Target, an NAD-dependent epimerase from the Terrabacteria group: MKIAIFGANGPTGRILTAQALDAGHVVTAVTRRPQDFPLRAPALSVVGADVYNSAEVDAIVAGQDAVLSTLGVPYSRRPINVYSAGTGNIMRAMDRHGVRRLVCVSSSAADTTAGPHGGFFFDKVLQPLVTSLLGRTLYADMRRMEAAVAASDLEWTIMRPSGLFETESVTDYKVAVDYLNGTFTSRADLADSMLRQLTSDEFVRKALAVATFAHKPSLIQLLAREASSKKAAPDRVPEAKSS

Starting binder, a nanobody (VHH): EVQLVESGGGVVQPGGSLRLSCAASGFKDLIYFDHWVRQAPGKGPEWVSSIGGRGTEVLYADSVKGRFTISRDNSKNTLYLQMNSLRPEDTALYYCARTKVDLYEGSTLPGLGFYSSQGTLVTVSS

This is the structural model for those sequences.
Amino acid sequence: MKIAIFGANGPTGRILTAQALDAGHVVTAVTRRPQDFPLRAPALSVVGADVYNSAEVDAIVAGQDAVLSTLGVPYSRRPINVYSAGTGNIMRAMDRHGVRRLVCVSSSAADTTAGPHGGFFFDKVLQPLVTSLLGRTLYADMRRMEAAVAASDLEWTIMRPSGLFETESVTDYKVAVDYLNGTFTSRADLADSMLRQLTSDEFVRKALAVATFAHKPSLIQLLAREASSKKAAPDRVPEAKSS
Amino acid sequence: EVQLVESGGGVVQPGGSLRLSCAASGFKDLIYFDHWVRQAPGKGPEWVSSIGGRGTEVLYADSVKGRFTISRDNSKNTLYLQMNSLRPEDTALYYCARTKVDLYEGSTLPGLGFYSSQGTLVTVSS
């Protein structure tokens, strides 16, 4: 397929671009700093654009079969609107050019109605600290993005990863509609899960939780027994699709 | 090479005080959270307290609130736990740990690097 990847020079976007090329796609990798992009390939075009610039976004989306978005921001306490404003420009360009398939990234932390994500330490310690550090405006903007995407006529899928980390390769990760009780998502698994949405309509107009279970940090393993002894609640999550 | 090295453990009577220290070296990350974790004999690990790298975000377990104070001295890259009004149930091996935050474009959750110390024993007994 011919695909545009927004946020391509981020940690997930670089992995997604490599995986998309390996799968035989023709890729337009979109970044504000194309000179810093590490990959070169015959099927790869690296394009400099600002996602806030509607004319630049429109030109990139024209003629694409699908759009994948791994938009992200560096740490900031200032108001954040890149998720809603940037995705808004992408969706308007997609409507104009008849491009219908959108796969974008939110966060499990953006869904305030979801259940726990993996024990006491993650839910009661890490999540509050991350929210305080990054500011509440980040997740509020992701919620605005999700609402705008969900209201559209596009064939969208919203990915909701948990805490991001690195693995060498794709693992046997799980996905579930809306919610999955999982603490972490490898960037390789997130990228693979996004690409799988291009060849299936199973999760069109769905939000997918994505979680990795094959590898976990040693501190989380150290604390997992405390969470288990206090949280003997039933698992809310339905059977997840494996990769 | 990154290291966390703790000190300040020992034997103290009930009602006494101790101050634990944890020196960090070799870290280049600007955004992180530091933690104290303890493990009592025959029990699983228990989270005690956490602090952000700037010293402004602070959390305590209910079992230590009002008795323990977490702090840091960023000029020395050192984490502290002031333990007051110690009880026999505070007897444990105490670890410090660090969670780093991923600052790369496209990341909205912390990238996970977990580092922990060897542990220092605190014994509260008469």
């Amino acid at each position: 397929m011919k695909i545009a990847i927004f946020g391509a020079n981020g940690p997930t976007g670089r992995i997604l671009t490599a995986q998309a090329l390996d799968a035989g796609h023709v890729v337009t990798a979109v970044t504000r700093r194309p000179q810093d992009f590490p990959l070169r390939a015959p099927a790869l075009s690296v394009v400099g654009a600002d996602v806030y610039n509607s004319a630049e976004v429109d030109a990139i989306v024209a003629g694409q079969d699908a759009v994948l978005s791994t938009l992200g921001v560096p740490y900031s306490r200032r108001p954040i609107n890149v998720y809603s404003a940037g995705t808004g420009n992408i969706m308007r360009a997609m409507d104009r050019h008849g491009v219908r398939r959108l796969v974008c990234v939110s966060s499990s932390a953006a869904d305030t109605t979801a259940g726990p994500h993996g024990g006491f330490f993650f839910d009661k310690v890490l999540q509050p600290l991350v929210t305080s550090l990054l500011g509440r405006t980040l997740y509020a903007d992701m919620r605005r993005m999700e609402a705008a995407v969900a209201a559209s006529d596009l064939e969208w899928t919203i990915m909701r990863p948990s805490g991001l980390f690195e693995t060498e390769s794709v693992t046997d990760y799980k996905v579930a509609v809306d919610y999955l009780n999982g603490t972490f998502t490898s960037r390789a698994d997130l990228a693979d899960s996004m690409l799988r949405q291009l060849t299936s309509d199973e999760f069109v107009r769905k939000a997918l939780a994505v979680a990795t279970f094959a590898h976990k940090p040693s501190l989380i393993q150290l604390l997992a027994r405390e969470a288990s002894s206090k949280k003997a609640a039933p698992d809310r999550v339905p059977e997840a699709k494996s990769s | 090479e990154v290291q966390l090295v703790e000190s300040g453990g020992g034997v103290v009577q009930p009602g006494g005080s101790l101050r634990l220290s944890c020196a960090a070296s070799g870290f280049k990350d600007l955004i992180y959270f530091d933690h104290w974790v303890r493990q009592a004999p025959g029990k699983g690990p228990e989270w005690v307290s956490s602090i952000g790298g700037r010293g402004t975000e602070v959390l305590y377990a209910d079992s230590v609130k009002g008795r323990f104070t977490i702090s840091r001295d960023n000029s020395k890259n050192t984490l502290y736990l002031q333990m007051n009004s110690l009880r026999p149930e505070d007897t444990a091996l105490y670890y410090c740990a660090r969670t780093k935050v991923d600052l790369y474009e496209g990341s909205t959750l912390p990238g996970l690097g977990f580092y922990s110390s060897q542990g220092t024993l605190v014994t509260v007994s008469s």

The site is largely hydrophobic. The nanobody's framework and first binding loop, CDR1, lie against helical target residues from Phe120 to Leu133, while its long CDR3 loop reaches target Pro11, Phe184 and Arg187. Both chains are numbered sequentially, without an antibody numbering scheme.

All structures and binding effects here are inferred by computation, not observed in experiments. Each candidate is made from, and compared with, the parent sequence, meaning the best design so far.

## Candidate 1: p.Ser107Asp and p.Thr108Pro

In CDR3, Ser107 only grazes target Leu164, and Thr108 makes a backbone hydrogen bond to target Tyr139. For this double variant, predicted affinity rises relative to the parent sequence.

The binder shifts, and Asp107 forms a salt bridge with target Arg187, hydrogen-bonds to Thr12 and the Val73 backbone, and rests against Pro11. Binder Pro108 meets target Thr12, Thr70 and Val105, with a backbone hydrogen bond to Tyr83. The carboxylate may anchor a loop that proline stiffens, though their contributions are not separated here. Both edits carry forward.

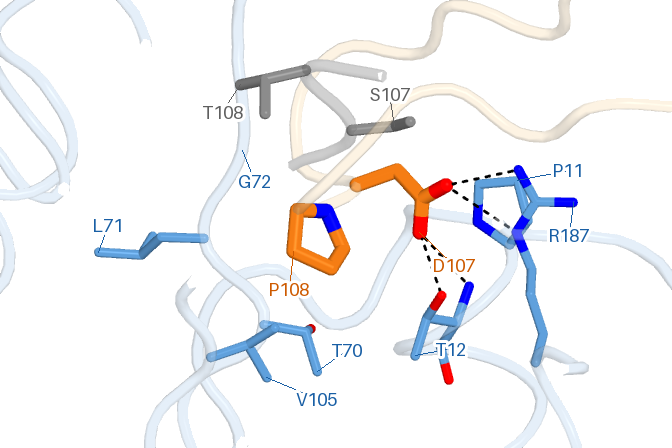
Edits p.Ser107Asp and p.Thr108Pro, with the old binder laid onto the new pose, old side chains gray, new ones orange, and target residues including Thr12, Val105 and Arg187 blue. Here and below, any dashes link polar atoms that lie close in one sampled model; only those that persist from model to model count as bonds in the text.

## Candidate 2: p.Asp107Leu

Leucine replaces the aspartate that bonds to target Thr12 and Arg187. The predicted outcome for engagement of the target is a loss.

In a shifted pose, Leu107 lies against target Leu164 and the aspartate's bonds are gone. A hydrocarbon side chain can neither accept hydrogen bonds nor pair with arginine, which likely explains the decline. Asp107 stays.

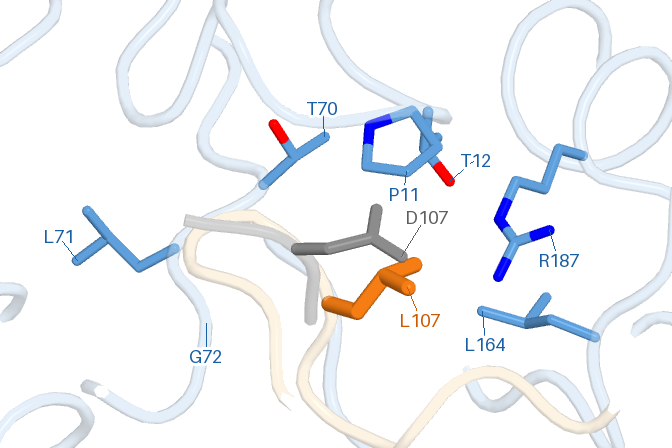
Edit p.Asp107Leu near target Thr12, Leu164 and Arg187.

## Candidate 3: p.Phe114Arg

Late in CDR3, Phe114 nestles among target Leu126, Phe184, Pro217 and Leu219. Once this edit is made, the binder is expected to grip far more loosely than the parent sequence does.

No reliable bound structure emerges, so the arginine's contacts are unknown. Burying a charge among these nonpolar residues is probably costly. Phe114 is kept.

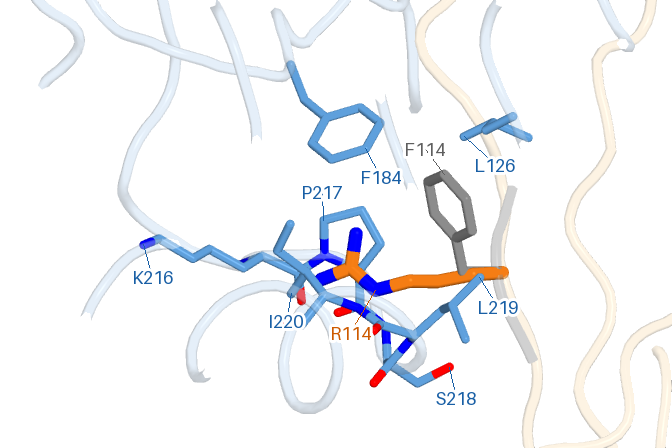
Edit p.Phe114Arg laid onto the parent's pose, near target Leu126, Phe184, Pro217 and Leu219.

## Candidate 4: p.His35Tyr and p.Pro108Phe

His35, just after CDR1, touches target Phe121, while binder Pro108 fits against target Thr12, Thr70 and Val105. With both replaced, computed affinity falls steeply.

The binder cannot be placed with confidence. Both new side chains are larger and may crowd the interface, but either edit could be responsible. Neither is retained.

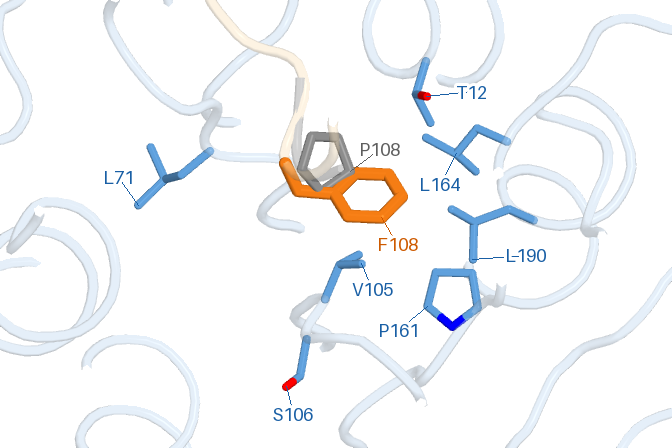
Edit p.Pro108Phe near target Thr12, Val105 and Leu164.

## Candidate 5: p.Val101Phe and p.Asp107Ser

In CDR3, Val101 contacts target Leu133, and Asp107 bonds to target Thr12 and Arg187. The modelled outcome of this pair is a large loss of engagement.

The pose is too uncertain to interpret. Serine gives up the charge and phenylalanine adds bulk, and either change might hurt. The parent sequence stands.

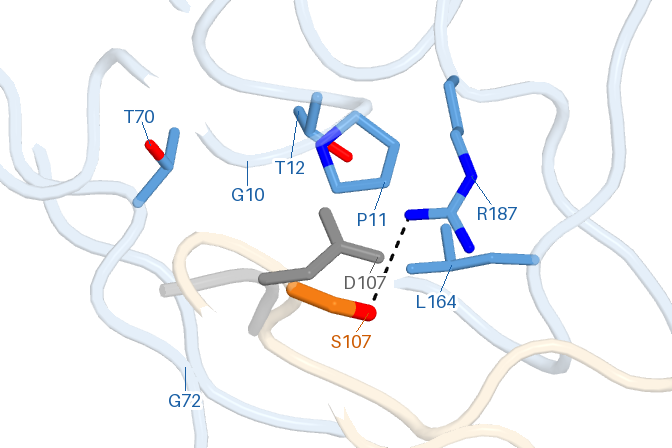
Edit p.Asp107Ser near target Pro11, Thr12 and Arg187.

## Candidate 6: p.Leu112Glu

Leu112 of CDR3 leans on target Phe184 and shares a backbone hydrogen bond with target Leu164. With glutamate here, the binder is predicted to hold the target much more loosely.

There is no trustworthy pose to inspect. Glutamate could in principle keep the backbone bond, so the likelier problem is a charge where leucine covers an aromatic ring. Leu112 remains.

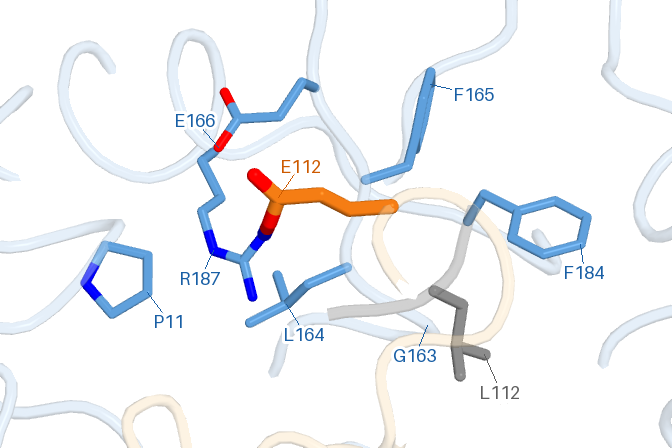
Edit p.Leu112Glu near target Leu164, Phe165 and Phe184.

## Candidate 7: p.His35Tyr and p.Val101Glu

Binder His35 and Val101 touch target Phe121 and Leu133, respectively. For this variant, predicted affinity drops far below that of the parent sequence.

No convincing complex is obtained. Glutamate seems poorly suited to a leucine neighbour, but the tyrosine, shared with candidate 4, is also suspect. Both edits are dropped.

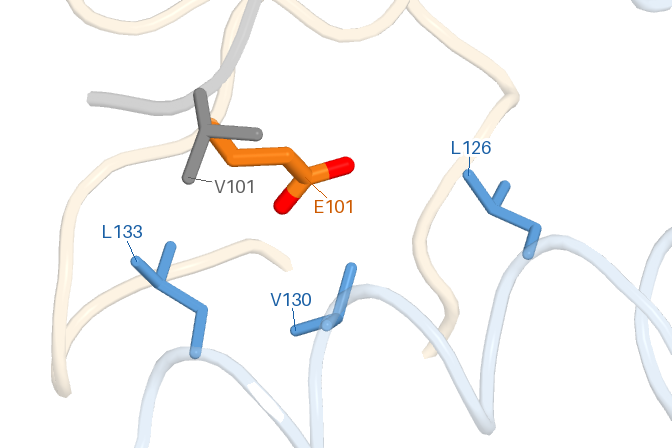
Edit p.Val101Glu laid onto the parent's pose, near target Leu126, Val130 and Leu133.

## Candidate 8: p.Pro110Asn

Pro110 in CDR3 sits against target Leu134. The computed result of this edit is weaker engagement.

Asn110 touches target Leu164 and makes a backbone hydrogen bond to Arg187, but the binder moves, and its Val101 and Leu103 lose target Leu133 and Leu134. Proline may maintain a loop shape worth more than the added bond, and it is retained.

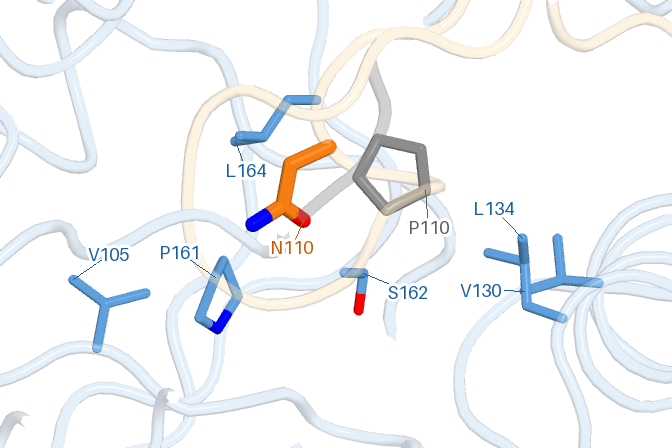
Edit p.Pro110Asn near target Val130, Leu134 and Leu164.

## Candidate 9: p.Leu59Phe

Leu59, on the strand after CDR2, contacts target Val125 and Leu129. Once it becomes phenylalanine, the expected grip is looser than that of the parent sequence.

The ring meets target Phe120 and Lys124 instead, and in the altered pose binder His35 and Trp47 lose target Phe121. The extra bulk plausibly displaces neighbouring packing. Leu59 stays.

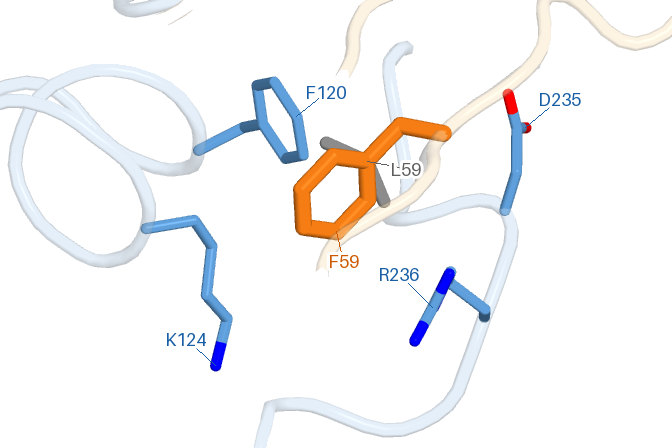
Edit p.Leu59Phe near target Phe120 and Lys124, with the old binder laid onto the new pose.

## Candidate 10: p.Asp107Asn and p.Leu112Phe

Binder Asp107 pairs with target Arg187 and bonds to Thr12, while binder Leu112 covers target Phe184. For this variant, modelled affinity falls.

The pose changes, leaving Asn107 with only glancing contacts. Phe112 keeps the backbone bond to target Leu164 but trades target Phe184 for Val130 and Gly163. Asparagine is close to aspartate in shape, which suggests that charge matters, although the second edit clouds that inference. Neither carries forward.

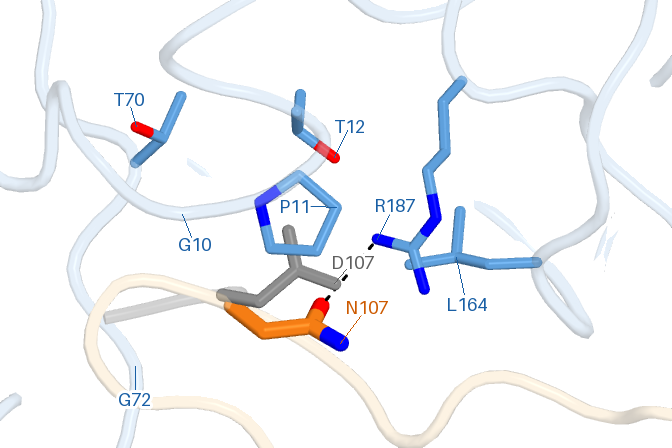
Edit p.Asp107Asn near target Pro11, Thr12 and Arg187.

## Candidate 11: p.His35Tyr and p.Asp107Gln

These edits alter the binder's contact with target Phe121 and its bonds to target Thr12 and Arg187. The predicted outcome for engagement is a heavy loss.

The binding geometry is unresolved. Glutamine is neutral and longer than aspartate, so it may fit poorly. All three candidates with Tyr35 fare badly, yet none tests it alone. The parent sequence is unchanged.

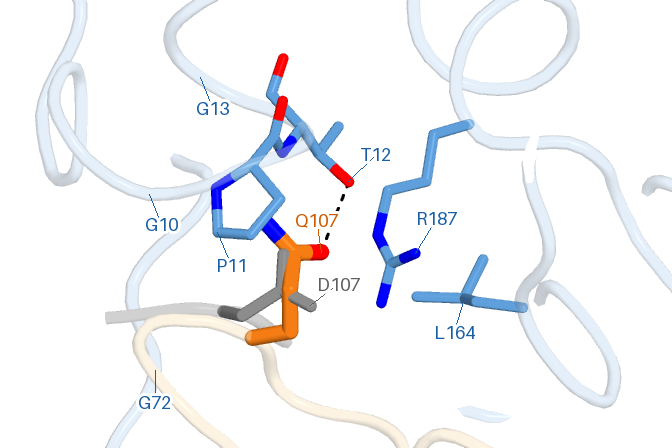
Edit p.Asp107Gln near target Pro11, Thr12 and Arg187.

## Candidate 12: p.Ile31Val

Ile31 in CDR1 touches target Leu133. After this edit, the binder is expected to grip about as tightly as the parent sequence does.

Val31 still reaches Leu133, so isoleucine's extra carbon appears dispensable, though binder Leu103 loses contact with target Leu134. The edit is not adopted.

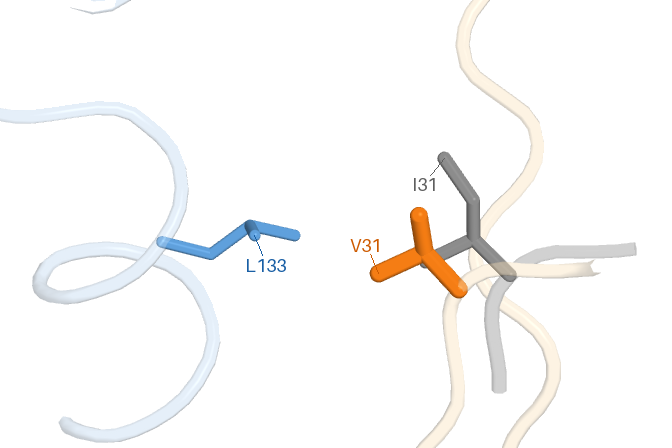
Edit p.Ile31Val beside target Leu133.

## Candidate 13: p.Phe33Ile

Phe33 in CDR1 lies against target Leu129 and Val130. For the isoleucine variant, predicted affinity rises.

Ile33 keeps both contacts and adds target Leu133, while binder Glu57 gains a hydrogen bond to target Ser132. The smaller, branched side chain may settle more closely against the helix. This edit joins the parent sequence.

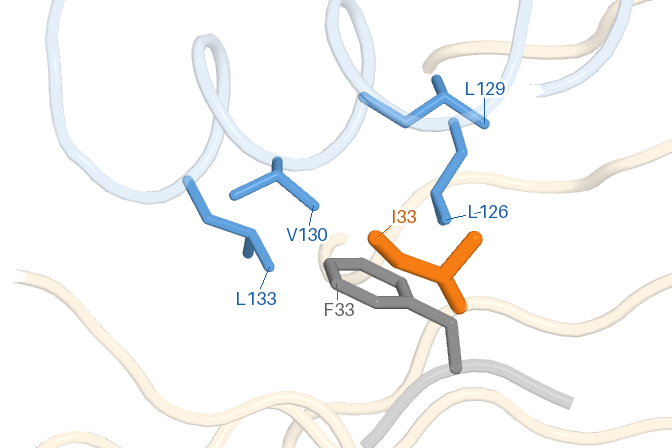
Edit p.Phe33Ile near target Leu126, Leu129, Val130 and Leu133.

## Candidate 14: p.Gly53Ser and p.Leu109Gly

Gly53 in CDR2 just brushes target Leu133, and Leu109 in CDR3 contacts the target's Ser107, Met142, Pro161 and Leu164. The computed outcome for engagement is a large improvement.

Neither new residue makes more than light contact, so their own interactions do not explain it. Elsewhere, binder Val101 gains target Val130, and binder Leu103 and Glu105 gain target Pro74, while binder Asp107 loses its backbone bond to target Val73. Glycine may let CDR3 reseat itself, but neither edit is tested alone. Both are kept.

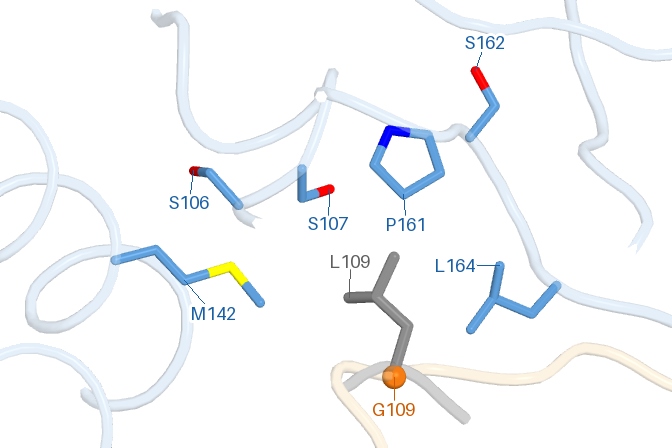
Edit p.Leu109Gly near target Ser107, Met142, Pro161 and Leu164.

## What the predictions favor

Candidate 14 is the best design overall, with predicted binding far stronger than that of the start. It carries p.Phe33Ile, p.Gly53Ser, p.Ser107Asp, p.Thr108Pro and p.Leu109Gly, and its complex is modelled with confidence.

Final sequence: EVQLVESGGGVVQPGGSLRLSCAASGFKDLIYIDHWVRQAPGKGPEWVSSIGSRGTEVLYADSVKGRFTISRDNSKNTLYLQMNSLRPEDTALYYCARTKVDLYEGDPGPGLGFYSSQGTLVTVSS

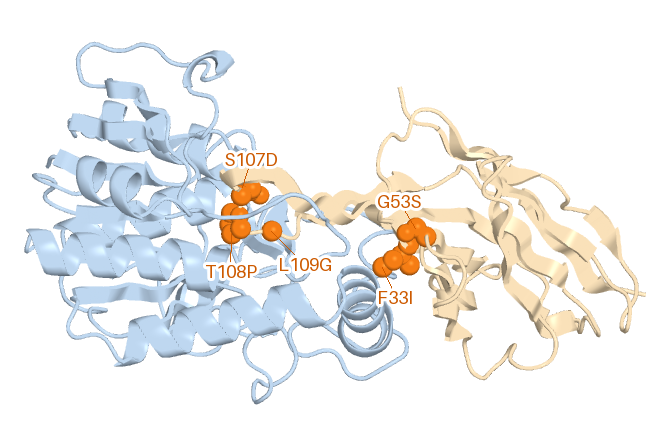
The whole final complex, with the target pale blue, the binder pale orange and side chains that differ from the start as orange spheres.

The predictions favor a charged anchor supported by closely fitted hydrophobic packing. The anchor is binder Asp107, facing target Thr12 and Arg187; every candidate that replaces it ranks lower, although only leucine is tested alone. The favored loop continues with Pro108, Gly109 and Pro110, the first two supported only by paired edits.

Nonpolar side chains are preferred at binder Leu112 and Phe114, around target Phe184. Along target Val125 to Leu133, moderate aliphatic side chains fare best: the binder's Ile33, Leu59, either isoleucine or valine at 31 and, less certainly, Val101.

The predictions argue against glutamate at binder position 112, arginine at 114, phenylalanine at 33 or 59, asparagine at 110 and, tentatively, tyrosine at 35. In general, they favor charge where the target offers a partner for it, and nonpolar side chains sized to fit its hydrophobic surfaces.